The target is an archaeal ferredoxin.

Target sequence: MKISIDQEGCTECGECVSACSEVFELKDGEKANIVEKYQSDSPATGEVDDGLKDCVQDAVDSCPVDVINVE

Starting antibody Fv, numbered sequentially along each chain: VH: QVQLQESGPGLVKPSQTLSLTCSFSGFTLTSKYVGAGWIRQPSGKGLEWLAHIDRDDDKYYNPSLKSRLTISKDTSKNQVSLKITSVTAADTAVYFCARIHLRFPMIKDWGQGTLVTVSS VL: DIQMTQSTSSLSASVGDRVTITCRASQDIDGWLSWYQQKPGKAVKLLIYYADRLMSGVPSRFSGSGSGTDYTLTISSLQQEDFATYFCLQGYSYPWTFGQGTKLEIK

Modelled complex:
């Protein structure tokens, strides 16, 4: 499962971290990013196995501004 | 991309039951953050929230129509449906299907709406 | 039930104007208010949630403010595409209730 975050649109609300802290993090003064363990090319892109699929989908649905995409 | 498409009868006679179905895509009712529901707008008038339903089949109804409303879902078909019993001319409106965000109580996406006219 | 009042039903303005639209709740709604844009032939669009938070893809000329019972939508420099009907929704308590709408028309 590939993940991307449109960080420009992120409001830093923290809902994605509350939904899936294993994959997402929010540092003070920064946009949401993917934790380093699962990052691919940048803090805004990553990949996880199927064991984290439901957790990531919860983060997608929690985002009030729909900036988290999966494929 | 989120899409919601309402389907309704167009014309309903007074005292009958109005049935609406919404087929949606781009989201599913599989997390506690998402609901689906219905809003209506009579011609030239304000909007009225009618009902919504969540993943766990918890149902929320506008009390002004509560005894007349039934909301249901079919998760496998990505559908949400509404029935309104004992309709009158006051039920003539455009009916909108909606995606609901339950954590930030708000309507994230709306269908185009479908007109239902109650007339003999 | 919480009544939402938009005291202005119709407002005329010109391109480039700063426009404010107000919404008042009959009781404190703790910022649980959202703003919507309705145009003929288009789906209704969510602009602002939780009083002042802008949805992704909504132009920065839109802003929201307010607390308690009094809330405002502001368009800092009106554009041709902003002529529409605007309404608020409270989601603080059931039933969710809308303001009656403010139609923004070209002058």
């Amino acid at each position: 499962m590939k993940i991307s975050i449109d960080q420009e649109g992120c409001t830093e609300c923290g809902e994605c971290v509350s939904a899936c802290s294993e994959v997402f993090e929010l540092k003070d003064g920064e946009k949401a990013n993917i934790v380093e363990k699962y990052q691919s090319d940048s803090p805004a892109t990553g990949e996880v196995d199927d064991g984290l699929k439901d957790c990531v989908q919860d983060a997608v649905d929690s985002c009030p501004v729909d900036v988290i995409n999966v494929e | 991309q989120v899409q919601l498409q309402e389907s309704g009868p167009g014309l309903v006679k007074p005292s009958q039951t109005l049935s609406l179905t919404c087929s949606f895509s781009g989201f599913t009712l599989t997390s506690k953050y998402v609901g689906a529901g219905w809003i209506r707008q009579p011609s030239g008038k304000g909007l009225e929230w009618l009902a919504h339903i969540d993943r766990d089949d918890d149902k929320y109804y506008n009390p002004s129509l509560k005894s007349r409303l039934t909301i249901s879902k079919d998760t496998s078909k990505n559908q949400v449906s509404l029935k309104i019993t004992s309709v009158t001319a006051a039920d003539t409106a455009v009916y909108f299907c909606a995606r609901i965000h339950l954590r930030f109580p708000m309507i994230k996406d709306w269908g185009q709406g479908t007109l239902v006219t109650v007339s003999s | 039930d919480i009544q939402m009042t938009q005291s202005t039903s119709s407002l005329s303005a010109s391109v480039g104007d700063r426009v404010t639209i107000t919404c008042r709740a009959s009781q404190d709604i703790d910022g649980w208010l959202s703003w919507y844009q309705q145009k003929p032939g288009k789906a209704v669009k969510l602009l602002i949630y939780y009083a002042d938070r802008l949805m992704s893809g909504v132009p920065s000329r839109f802003s929201g403010s307010g607390s308690g019972t009094d809330y405002t939508l502001t368009i800092s420099s009106l554009q041709q595409e902003d002529f529409a009907t605007y309404f608020c929704l409270q989601g603080y308590s059931y039933p969710w209730t809308f303001g009656q709408g403010t139609k923004l028309e070209i002058k």

Every structure and outcome here comes from computation, and none is measured in an assay.

The first design makes the change VL S56N in CDR-L2, where serine only grazes target D6, G9, V65 and V67. According to the structural model, the change increases binding. Asparagine rests against G9 and V65 and hydrogen bonds to the G9 backbone, while VL Y49 loses its hydrogen bond to target T11. The longer polar side chain probably reaches these loops more easily. This becomes the working design.

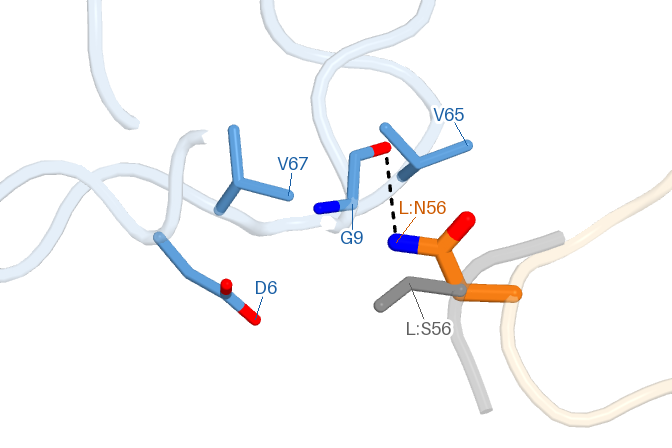
VL S56N with target D6, G9, V65 and V67, showing the old side chain in gray, the new one in orange and target residues in blue. Each close-up shows one of several predicted models, with close polar atoms joined by dashes; the text counts only contacts that most of the models share.

VH R99L replaces a CDR-H3 arginine that forms a salt bridge with target D66. It yields a binder predicted to grip far less firmly than the working design. No reliable pose emerges, but leucine cannot pair with a carboxylate, so the missing charge is a likely cause. Arginine stays.

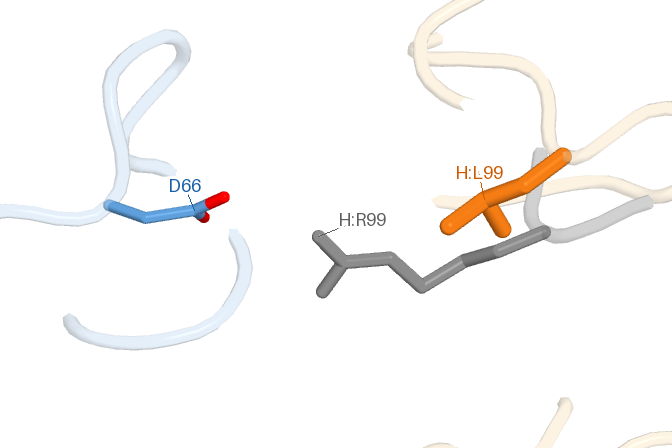
VH R99L with target D66.

VH V34L enlarges a CDR-H1 valine that lies against target D61. Predicted binding is on par with that of the working design. Leucine still touches D61, although VL N56 loses its contacts with target G9 and V65. There seems to be room for a larger aliphatic group but no reward for it, and valine stays.

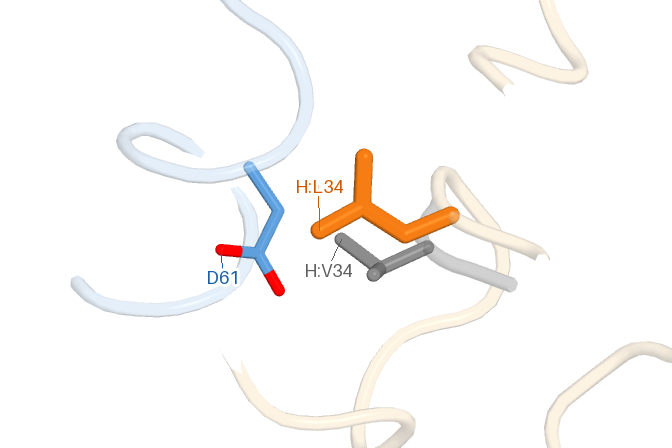
VH V34L with target D61.

VH S31T+F104W alters two loops. In CDR-H1, serine touches target D58 and D61 and hydrogen bonds to the latter; in CDR-H3, phenylalanine lies against target E15 and P64. The modelled complex binds more tightly than the working design. Threonine keeps the D61 bond and touches target Q57, while tryptophan keeps both ring contacts and adds a hydrogen bond to E15. VL Y49 regains its bond to target T11, and VL N56 loses some contact with target G9 and V65. The indole NH, a donor that phenylalanine lacks, may help, but neither change is tested alone. Both are carried forward.

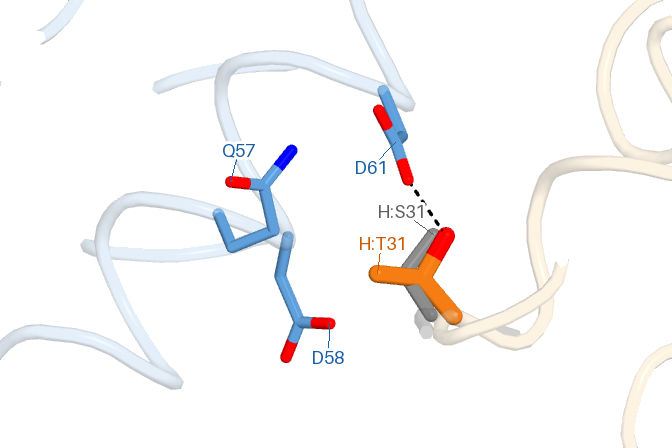
VH S31T with target Q57, D58 and D61.

VL W32L replaces a CDR-L1 tryptophan that makes no consistent contact with the target. The variant's predicted grip is looser than before. Leucine makes none either, so contacts do not explain the result; perhaps the large ring supports neighboring loops. Tryptophan is retained.

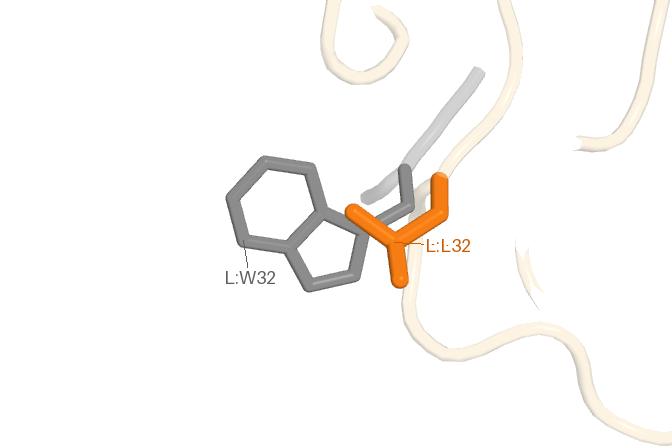
VL W32L, with no target residue close enough to draw.

VH Y33H+H101Q changes a CDR-H1 tyrosine that spans target A19, D58, D61 and S62, and a CDR-H3 histidine that touches S62 and hydrogen bonds to the backbone of D61 and S62. The prediction, in short, is far worse binding. The variant cannot be placed on the target with confidence. Disturbing two residues on the same target helix may be too much, though the blame cannot be divided. Neither change is kept.

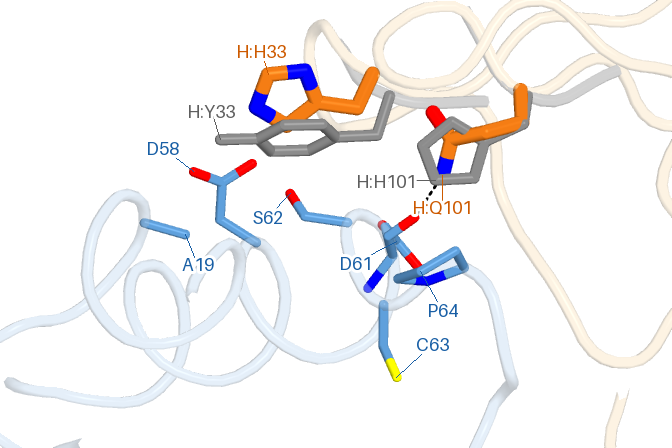
VH Y33H+H101Q with target A19, D58, D61, S62, C63 and P64.

VH D56N neutralizes a CDR-H2 aspartate that has no lasting target contact. According to the model, this greatly decreases binding. There is no dependable pose to explain why. Removing a negative charge might seem helpful against an acidic surface, but this one may help organize the antibody's own loops. Aspartate stays.

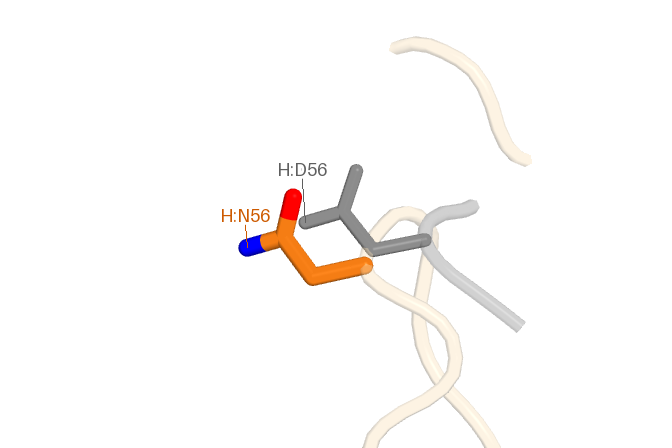
VH D56N, with no target residue near enough to show.

VL N56W returns to CDR-L2, where asparagine now touches target G9 and hydrogen bonds to the backbone of target V65. It yields a binder expected to grip less firmly than the working design. Tryptophan lies against target E8, G9 and V67 without that bond. The site appears to favor a compact polar group over bulk, and asparagine remains.

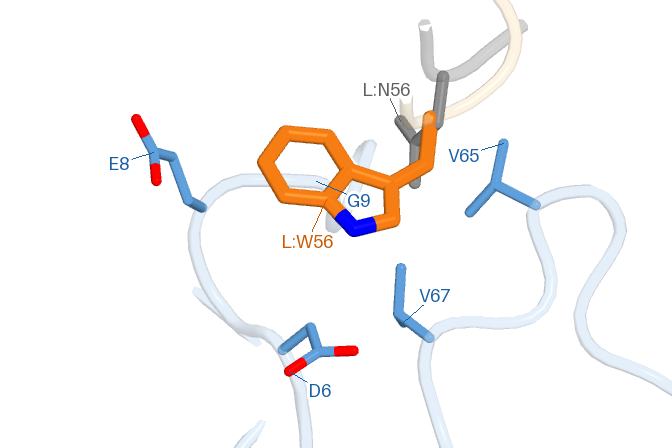
VL N56W with target D6, E8, G9, V65 and V67.

VL Y49V shrinks a framework tyrosine that hydrogen bonds to target T11 and rests against target P64 and V65. Computed binding is better than that of the working design. Valine only brushes P64, but its neighbors gain contacts: VH W104 with target C13, VH K108 with target D66, and VL R53 with T11. VH K108 also gives up a hydrogen bond to the P64 backbone. Removing the ring plausibly lets the surrounding loops settle closer, so even a residue with good contacts can be in the way. The change joins the working design.

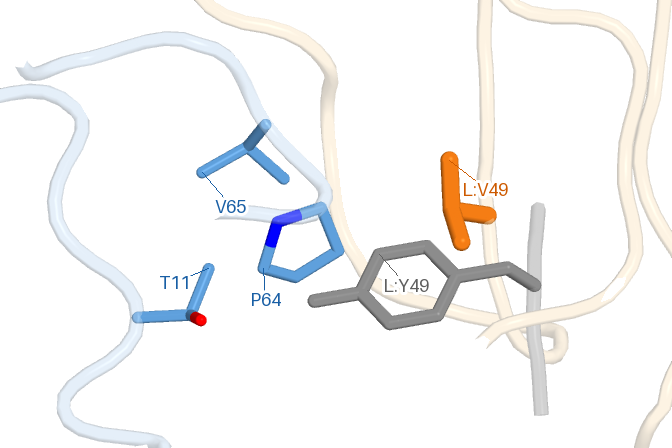
VL Y49V with target T11, P64 and V65.

VH K108E reverses a charge in CDR-H3. The lysine lies against target P64 and D66, forms a salt bridge with D66 and hydrogen bonds to the backbone of target C63. The modelled complex binds less tightly than the working design. Glutamate hardly reaches C63, and VL M55 loses contact with D66. A carboxylate cannot donate the hydrogen bond and is probably repelled by D66, so lysine stays.

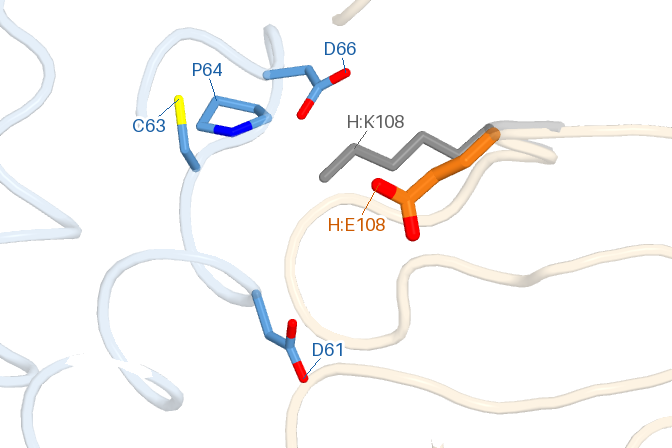
VH K108E with target D61, C63, P64 and D66.

VH Y33R + VL L54V replaces the tyrosine covering target A19, D58, D61 and S62, along with a CDR-L2 leucine that grazes target V65. The predicted grip is much looser than before. Arginine forms a salt bridge with target E15 but keeps only S62 of the old partners, while valine still grazes V65. VH T31 and VH K108 also lose packing contacts. Loss of the broad ring is a plausible cause, though this pair does not isolate it. Both changes are dropped.

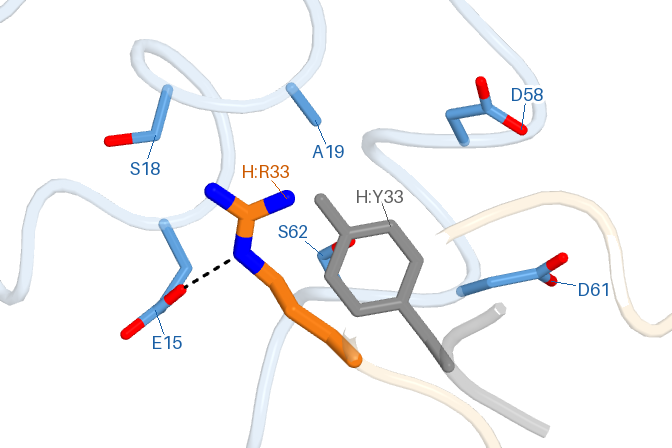
VH Y33R with target E15, S18, A19, D58, D61 and S62.

VH T31W replaces the threonine that touches target Q57, D58 and D61 and hydrogen bonds to D61. In short, much worse binding is expected. Tryptophan touches Q57 and D61 without the bond, VH Y33 loses target A19 and D58, and VH V34 loses D61. The bulky ring probably pries CDR-H1 away from the helices. Threonine is retained.

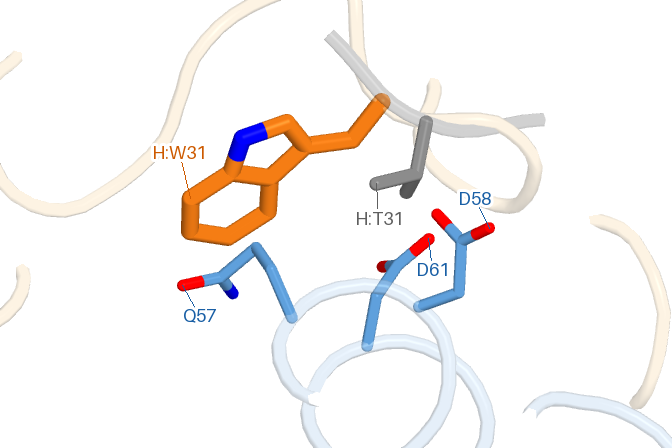
VH T31W with target Q57, D58 and D61.

VH Y33F removes only the hydroxyl from the ring against target A19, D58, D61 and S62. According to the model, this decreases binding. Phenylalanine keeps the same partners, while VH K108 loses its packing against target D66. The contacts explain little here, although the hydroxyl may suit such polar surroundings. Tyrosine stays.

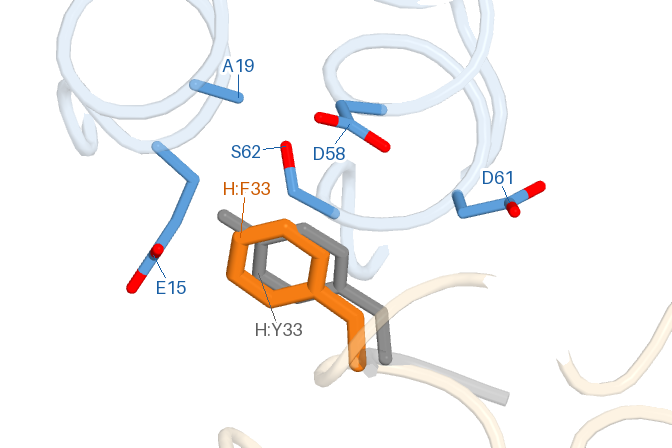
VH Y33F with target E15, A19, D58, D61 and S62.

VH V34I+R103S changes the valine beside target D61 and a CDR-H3 arginine that lies along target E15 in a salt bridge. It yields a binder predicted to grip far less firmly. Isoleucine still touches D61, and serine hydrogen bonds to E15. VH T31 leaves target Q57 and D61 and bonds to target D58, while VH R99 and VH K108 gain polar contacts with D61. This suggests a shifted interface, which either change or both could cause. Neither is kept.

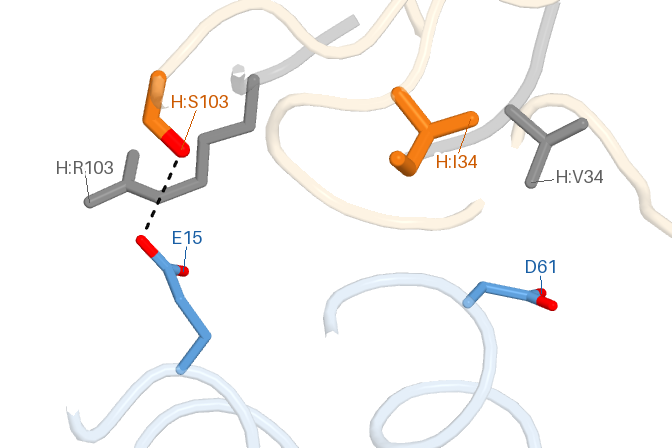
VH V34I+R103S with target E15 and D61.

VH R103L changes that arginine alone, removing the charge paired with target E15. Predicted binding is on par with that of the working design. Leucine scarcely meets E15, so the salt bridge seems dispensable, perhaps because water competes for both charges. Its loss alone is therefore unlikely to explain the previous design. The working design keeps arginine.

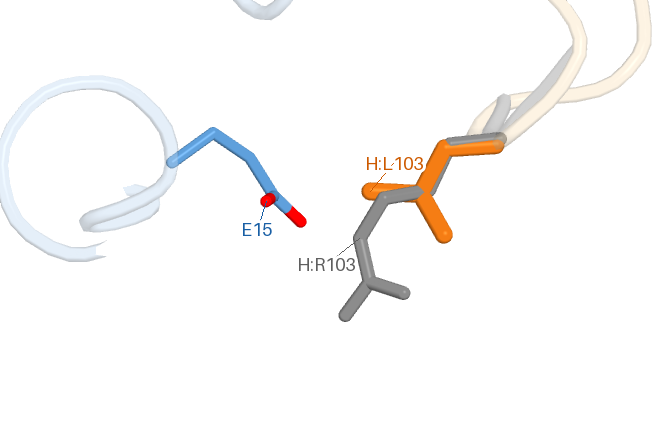
VH R103L with target E15.

VH T28S trims a CDR-H1 threonine with no persistent target contact. The modelled complex binds about as tightly as the working design. Serine also stays clear of the target, suggesting that the methyl group matters little. The change is not adopted.

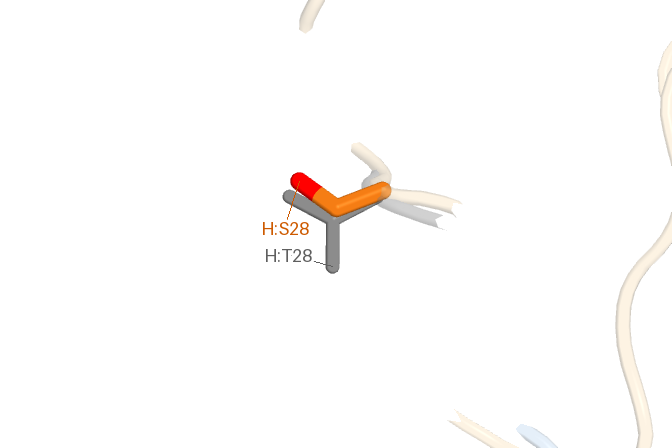
VH T28S, with no target residue close enough to draw.

VH V34K puts a positive charge where valine touches target D61. The predicted grip is far looser than before. Lysine keeps the contact and even forms a salt bridge with D61, while VH K108 loses packing against target D66. Since leucine is tolerated here, the cost may lie in fitting a charge into a partly buried position. Valine remains.

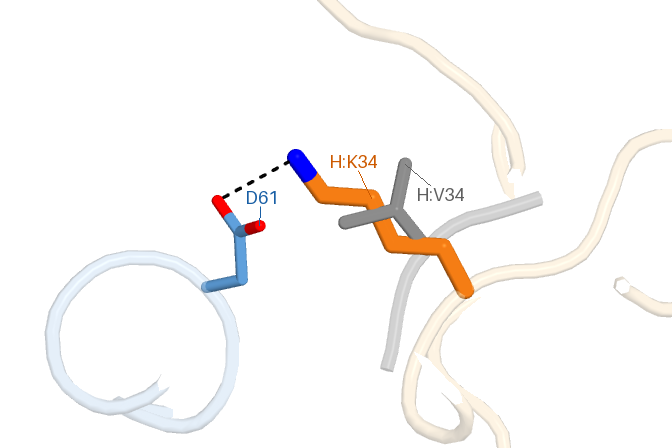
VH V34K with target D61.

VL R53K exchanges basic residues in CDR-L2, where arginine rests against target T11. The short version is that little change in binding is expected. Lysine touches T11 too, so either long side chain seems to serve. Arginine stays.

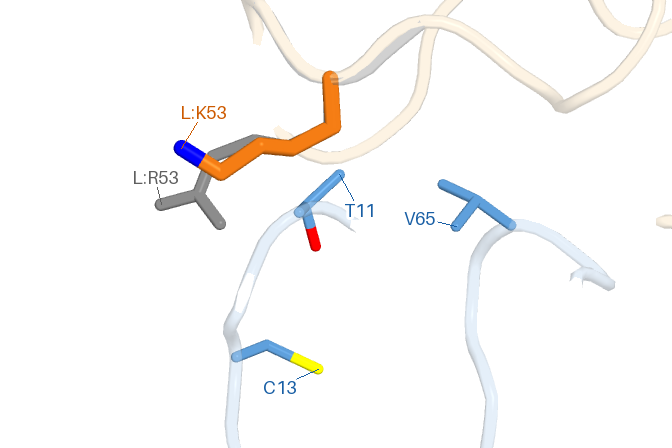
VL R53K with target T11, C13 and V65.

The best design overall carries VH S31T+F104W and VL Y49V+S56N. It is predicted to bind far better than the start, and its interface is modelled with confidence.

Final sequence: VH: QVQLQESGPGLVKPSQTLSLTCSFSGFTLTTKYVGAGWIRQPSGKGLEWLAHIDRDDDKYYNPSLKSRLTISKDTSKNQVSLKITSVTAADTAVYFCARIHLRWPMIKDWGQGTLVTVSS VL: DIQMTQSTSSLSASVGDRVTITCRASQDIDGWLSWYQQKPGKAVKLLIVYADRLMNGVPSRFSGSGSGTDYTLTISSLQQEDFATYFCLQGYSYPWTFGQGTKLEIK

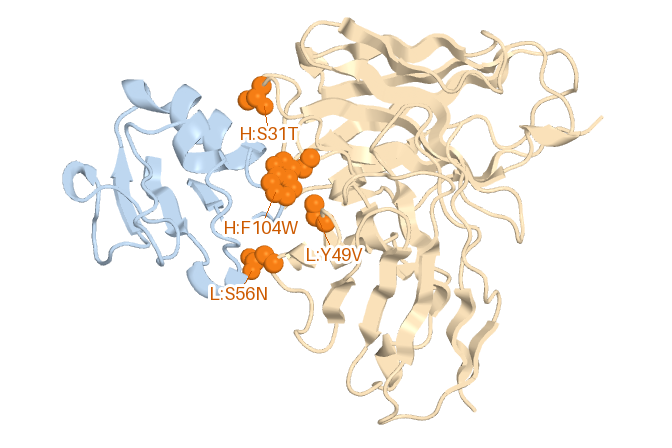
The whole final complex, with the target in pale blue, the binder in pale orange and the side chains that differ from the start as orange spheres.

The predictions favor a binder that covers the target helix around D58 to S62 and supplies positive charge to the loop at target D66. On the helix, they favor a small hydrogen-bonding residue at VH 31, tyrosine at VH 33 and valine or leucine at VH 34, with VH H101 bonding to the backbone. At the loop, VH R99 and VH K108 pair with D66, while VH W104, tested only together with VH T31, spans target C13, E15 and P64. The light chain does best with a small side chain at VL 49 and asparagine at VL 56.

The predictions disfavor tryptophan at VH 31 or VL 56, lysine at VH 34, and loss of either positive charge facing target D66. They also favor keeping VL W32 and VH D56, although neither steadily touches the target. VH 28, VH 103 and VL 53 tolerate the single changes tried. Despite the acidic surface, a salt bridge is not automatically a gain: those to target D66 appear to matter, whereas those tried at target E15 and D61 bring no clear predicted benefit.